Q: The target is a KaiB domain-containing protein from Actinomycetes, with this sequence: MSAQRGRREGLWVSTPMTTYSFRLYVVGQTPRSASAASNLRGLCDTYLPGCHEIEVIDAATRPDLAEEERILATPTVIRVAPLPKFRVIGDLSDQGRVARFLGLPGVNAASPDGPER

The starting antibody Fv, numbered sequentially along each chain, is: VH: EVQLQESGPSLVKPSQTLSLTCSVTGDSVTSGKWSWIRKFPGNKLEYMGYINQDGDALYHPSLKSRISITRDTSKNQYYLQLNSVTTEDTATYYCASHSGDVWGAGTTVTVSS VL: DIVLTQSPATLSVTPGDSVSLSCRASQSVEDSVHWYQQKSHESPRLLIKYASTLMSGIPSRFSGSGSGTDFTLSINSVETEDFGMYFCQQSLYYPRTFGGGTKLEIK

A: Every structure and binding outcome here is a computed prediction, and none is an experimental measurement.

Q: What happens to binding if we go with glutamate in place of H:Gly32, in CDR-H1?

A: It is predicted to get much weaker. The glycine makes no steady contact with the target, yet with glutamate the complex can't be modelled with confidence. Lost contacts don't explain that; the loop may need glycine's small size or flexibility. The starting sequence remains the working design.

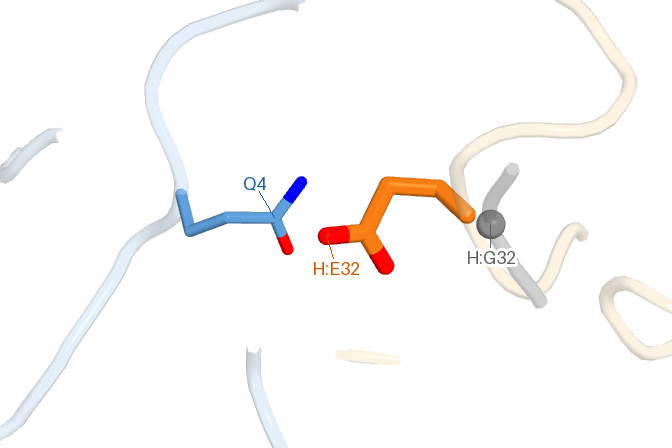
Glutamate in place of H:Gly32 with target Gln4, showing the old side chain in gray, the new one in orange and the target in blue. The close-ups each come from a single predicted structure, whose polar contacts are dashed; the text counts only contacts that most of the models share.

Q: How does histidine in place of H:Tyr50, in CDR-H2, look?

A: Very poor; predicted binding falls sharply. The tyrosine hydrogen-bonds to target Arg23 and Glu55, both on strands, and rests against Glu55. With histidine, no reliable binding arrangement emerges. The shorter side chain probably can't reach as far as the tyrosine hydroxyl, so tyrosine stays.

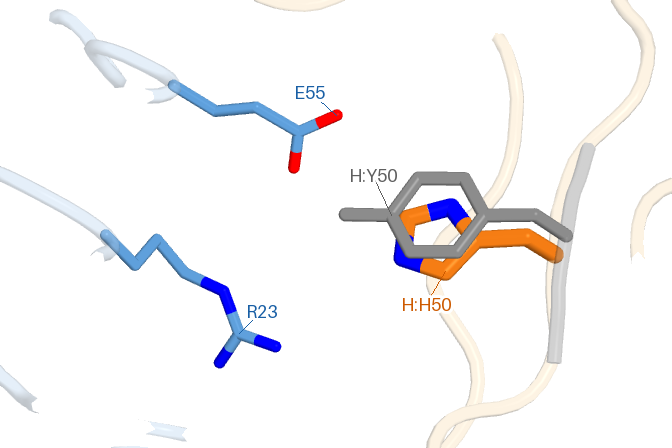
Histidine in place of H:Tyr50, with target Arg23 and Glu55.

Q: Does histidine in place of L:Tyr94, in CDR-L3, reduce binding?

A: No, it increases predicted binding. The tyrosine lies against target Glu55 and Leu65, and its backbone hydrogen-bonds to the backbone of target Val56. Histidine gives up Leu65, keeps the rest and adds hydrogen bonds to target Glu55 and Arg62. Its ring can both donate and accept hydrogen bonds, which plausibly suits a spot between opposite charges. L:His94 joins the working design.

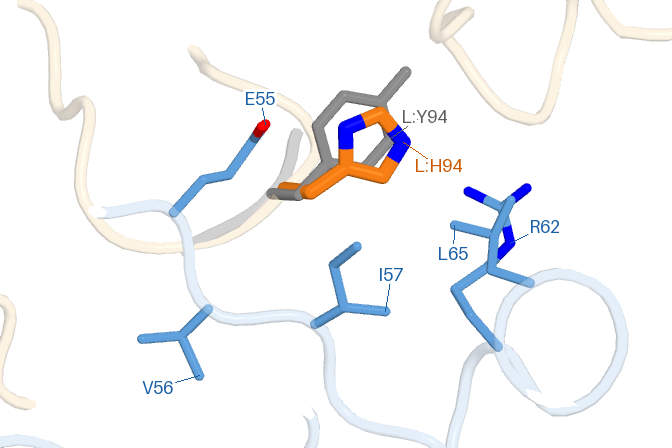
Histidine in place of L:Tyr94, with target Glu55, Val56, Ile57, Arg62 and Leu65.

Q: What if we go with leucine in place of H:Asn52, in CDR-H2?

A: Predicted binding improves greatly. The asparagine only grazes target Arg23 and Val80, whereas leucine settles against Val80. Nearby, H:Asp56 gains a salt bridge to target Lys85. A nonpolar side chain seems a better partner for valine than a polar amide, and may also help position the loop. H:Leu52 is carried forward.

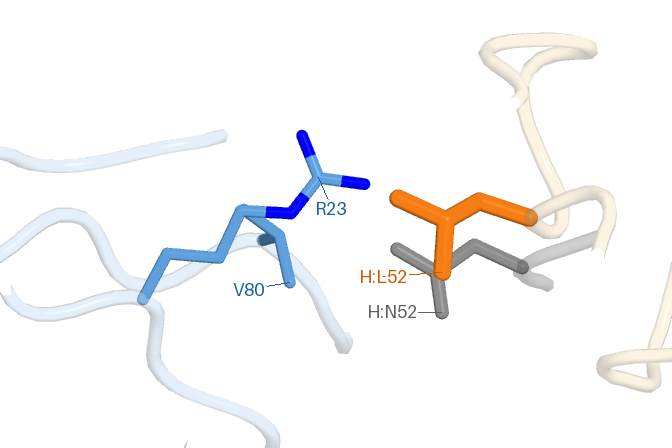
Leucine in place of H:Asn52, with target Arg23 and Val80.

Q: With that leucine present, how does tyrosine in place of L:His94 look?

A: Predicted binding deteriorates badly. Tyrosine regains target Leu65 and keeps the backbone bond to Val56. It also lies against target Glu55 and Ile57, as the histidine now does. What disappears is the hydrogen bonding to Glu55 and Arg62, which suggests that those bonds are worth more here than extra nonpolar contact. We keep histidine.

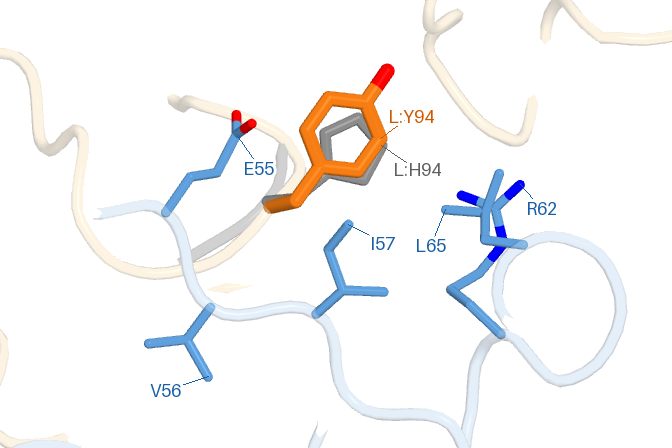
Tyrosine in place of L:His94, with target Glu55, Val56, Ile57, Arg62 and Leu65.

Q: Does aspartate in place of L:Tyr93, next door in CDR-L3, reduce binding?

A: Yes, the prediction is far weaker. The tyrosine sits against target Val56, and the aspartate design yields no trustworthy model of the complex. A short, charged side chain is presumably a poor substitute for an aromatic ring on this nonpolar patch. The mutation is dropped.

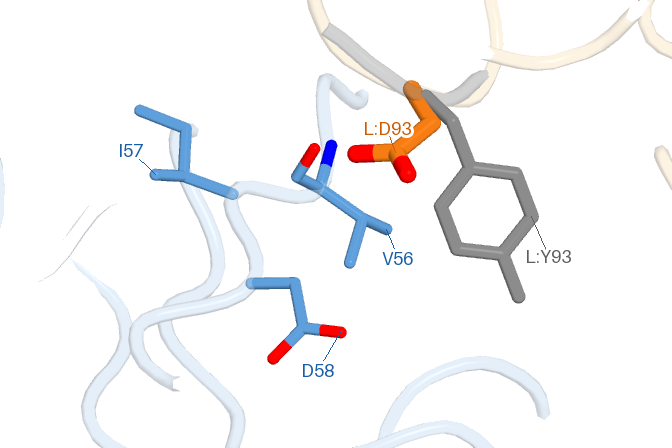
Aspartate in place of L:Tyr93, overlaid on the earlier design's pose, with target Val56, Ile57 and Asp58.

Q: What happens with arginine in place of L:Ser52, in CDR-L2?

A: Nothing really; predicted binding is roughly unchanged. Neither serine nor arginine holds a lasting contact with the target, so the added charge appears to have no partner. The working design keeps serine.

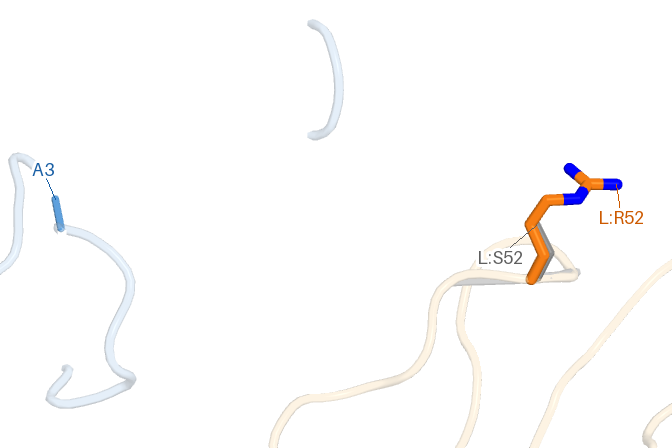
Arginine in place of L:Ser52, with target Ala3.

Q: How does phenylalanine in place of H:Leu58, in CDR-H2, look?

A: Very poor, with a large drop in predicted binding. Both side chains press against target Arg23 and Leu65, but in the phenylalanine design H:Asp56 loses its salt bridge to Arg23. The bulkier ring may disturb that arginine or the loop beside it. Leucine stays.

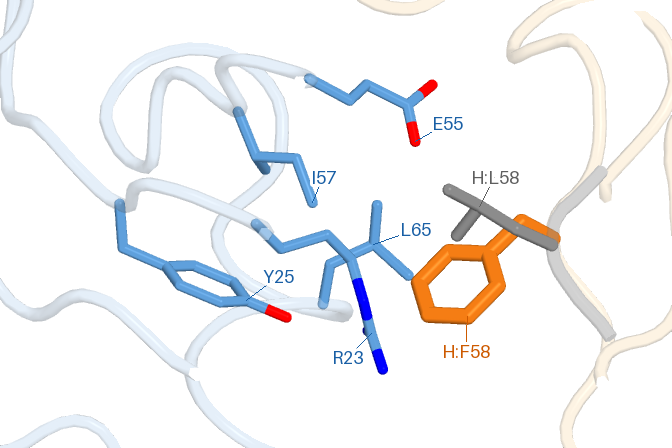
Phenylalanine in place of H:Leu58, with target Arg23, Tyr25, Glu55, Ile57 and Leu65.

Q: Does proline in place of L:Ser52 reduce binding?

A: No, predicted binding holds about level. Like serine and arginine, proline makes no persistent target contact. Such different residues faring alike suggests that this position contributes little to the interface. Serine is retained.

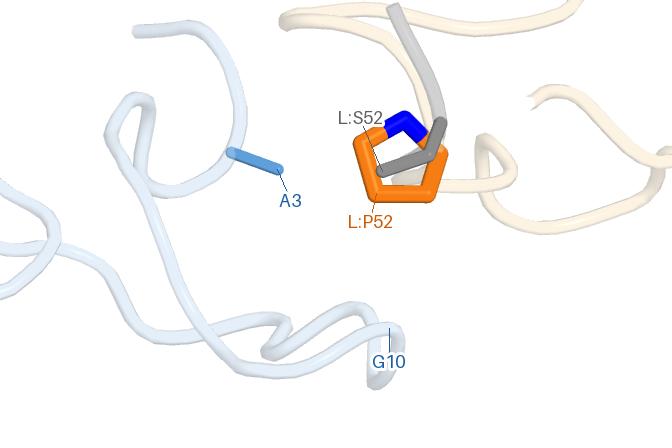
Proline in place of L:Ser52, with target Ala3 and Gly10.

Q: What happens if we go with glutamate in place of L:His94?

A: Binding is predicted to get much weaker. Glutamate keeps the backbone bond to target Val56 and still lies against Glu55 and Ile57. However, it loses the hydrogen bonds to Glu55 and Arg62 and puts a negative charge close to Glu55. Elsewhere, H:Tyr50 no longer rests on Glu55, and H:Asp56 loses its salt bridge to target Arg23. Repulsion may be unsettling the surrounding network. Histidine stays, as the only residue tried here that makes those side-chain bonds.

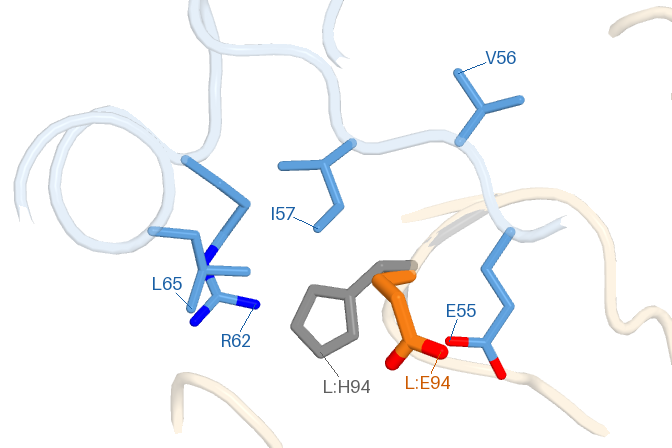
Glutamate in place of L:His94, with target Glu55, Val56, Ile57, Arg62 and Leu65.

Q: How does tryptophan in place of L:Tyr50, in CDR-L2, look?

A: Poor; predicted binding declines. In the working design, this tyrosine hydrogen-bonds to the backbone of target His52, whereas tryptophan only brushes that residue. The larger ring apparently can't stand in for a well-placed hydroxyl, so we keep tyrosine.

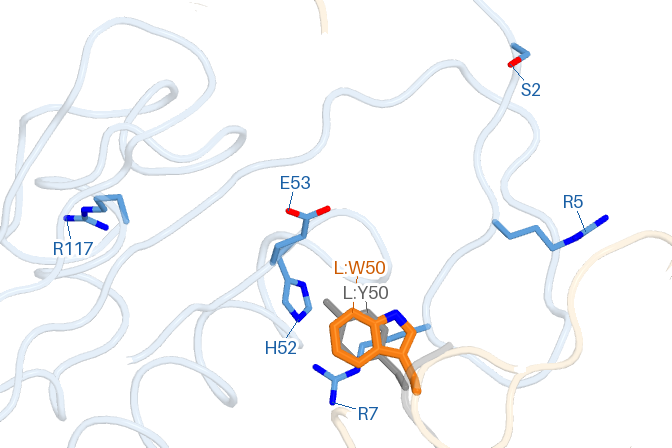
Tryptophan in place of L:Tyr50, with target Ser2, Arg5, Arg7, His52, Glu53 and Arg117.

Q: Does tryptophan in place of L:Asp31, in CDR-L1, reduce binding?

A: Yes, it reduces predicted binding. The aspartate forms salt bridges with target Arg5 and with Arg41, on a helix. Tryptophan loses them and finds no stable contact in return. Negative charge seems to be what suits these arginines, and aspartate stays.

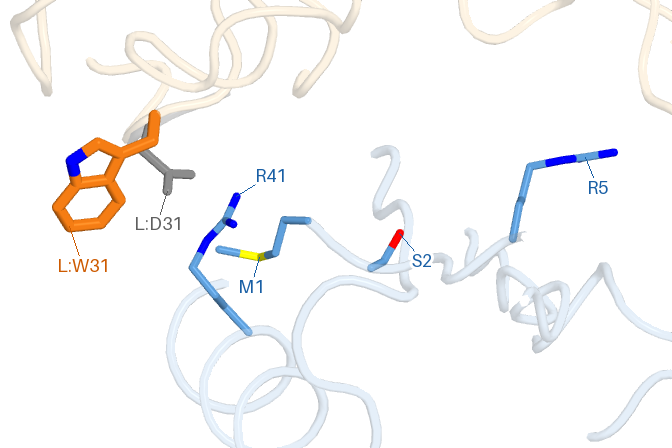
Tryptophan in place of L:Asp31, with target Met1, Ser2, Arg5 and Arg41.

Q: What happens with proline in place of L:Tyr50?

A: Predicted binding gets weaker. The hydrogen bond to the backbone of target His52 goes, and proline makes no steady contact of its own. L:Lys49 gains a salt bridge to target Glu53, apparently too little to compensate. Tryptophan and proline both lose the His52 bond, making it a likely shared cause. Tyrosine remains.

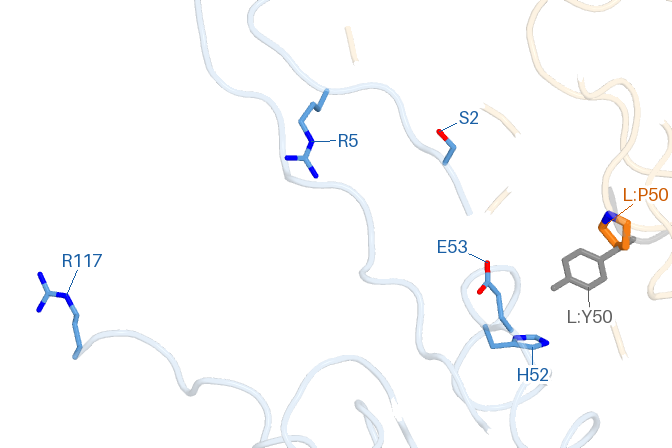
Proline in place of L:Tyr50, with target Ser2, Arg5, His52, Glu53 and Arg117.

Q: How does isoleucine in place of L:Thr53, also in CDR-L2, look?

A: Unremarkable, with predicted binding about the same. The threonine skims target Trp12, while isoleucine leans on target Ala3 and Gln4. That stretch near the target's N-terminus may be too mobile for contact with it to add much. The mutation isn't carried forward.

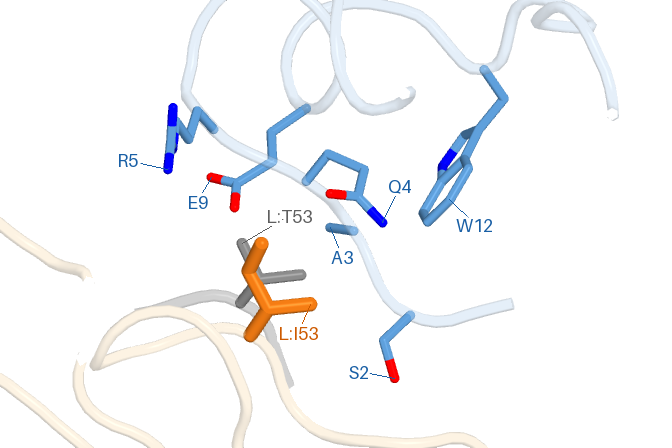
Isoleucine in place of L:Thr53, with target Ser2, Ala3, Gln4, Arg5, Glu9 and Trp12.

Q: Does arginine in place of L:Ser91, in CDR-L3, reduce binding?

A: No, it increases predicted binding. Serine makes only glancing contact with target Ile54 and Glu55. Arginine reaches target Glu53 to form a salt bridge, and L:Arg96 gains one with Glu55. A long, positive side chain appears well matched to this acidic strand. L:Arg91 enters the working design.

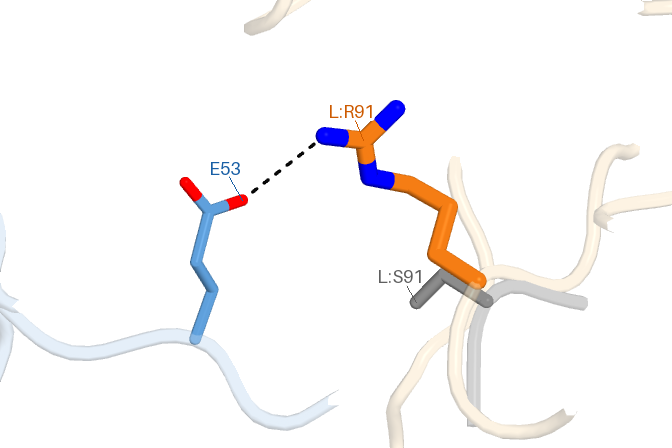
Arginine in place of L:Ser91, with target Glu53.

Q: Which design is best overall?

A: The one combining H:Leu52, L:Arg91 and L:His94. It is predicted to bind far better than the start, and its interface is modelled with confidence. Its sequence is: VH: EVQLQESGPSLVKPSQTLSLTCSVTGDSVTSGKWSWIRKFPGNKLEYMGYILQDGDALYHPSLKSRISITRDTSKNQYYLQLNSVTTEDTATYYCASHSGDVWGAGTTVTVSS VL: DIVLTQSPATLSVTPGDSVSLSCRASQSVEDSVHWYQQKSHESPRLLIKYASTLMSGIPSRFSGSGSGTDFTLSINSVETEDFGMYFCQQRLYHPRTFGGGTKLEIK

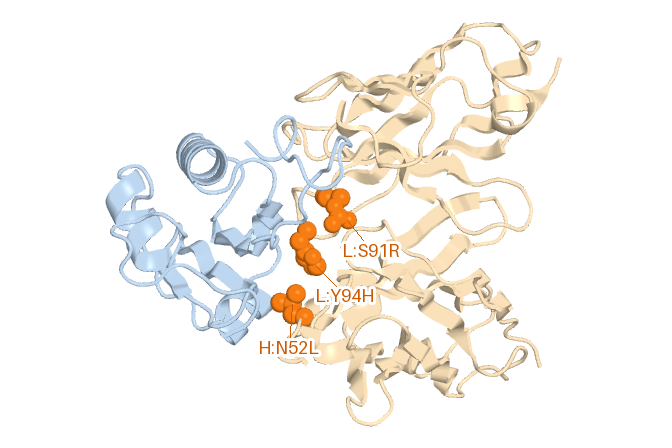
The whole final complex, with the target in pale blue, the binder in pale orange and side chains that differ from the start as orange spheres.

Q: What does this target want from a binder?

A: The predictions favor positive and hydrogen-bonding side chains along the target strand from Glu53 to Ile57. Glu53 pairs with H:Lys33 and L:Arg91 and hydrogen-bonds to H:His98. Glu55 takes L:Arg96, H:Tyr50 and L:His94, with the tyrosine also reaching target Arg23 and the histidine target Arg62. Target Val56 makes backbone bonds with L:Leu92 and L:His94 and is covered by the ring of L:Tyr93.

Around that core, they favor leucines on nonpolar spots, with H:Leu52 on target Val80 and H:Leu58 on Leu65. Acidic residues meet the target's positive charges: H:Asp54 at Lys85, H:Asp56 at Arg23 and Lys85, and L:Glu30 and L:Asp31 at Arg41. Tyrosine is preferred at L:50, although its bond to target His52 isn't evident in the final model.

They disfavor acidic residues at H:32, L:93 and L:94, tyrosine at L:94, histidine at H:50, and bulky rings replacing H:Leu58 or L:Asp31. The mutations tried at L:52 and L:53 offer no predicted gain.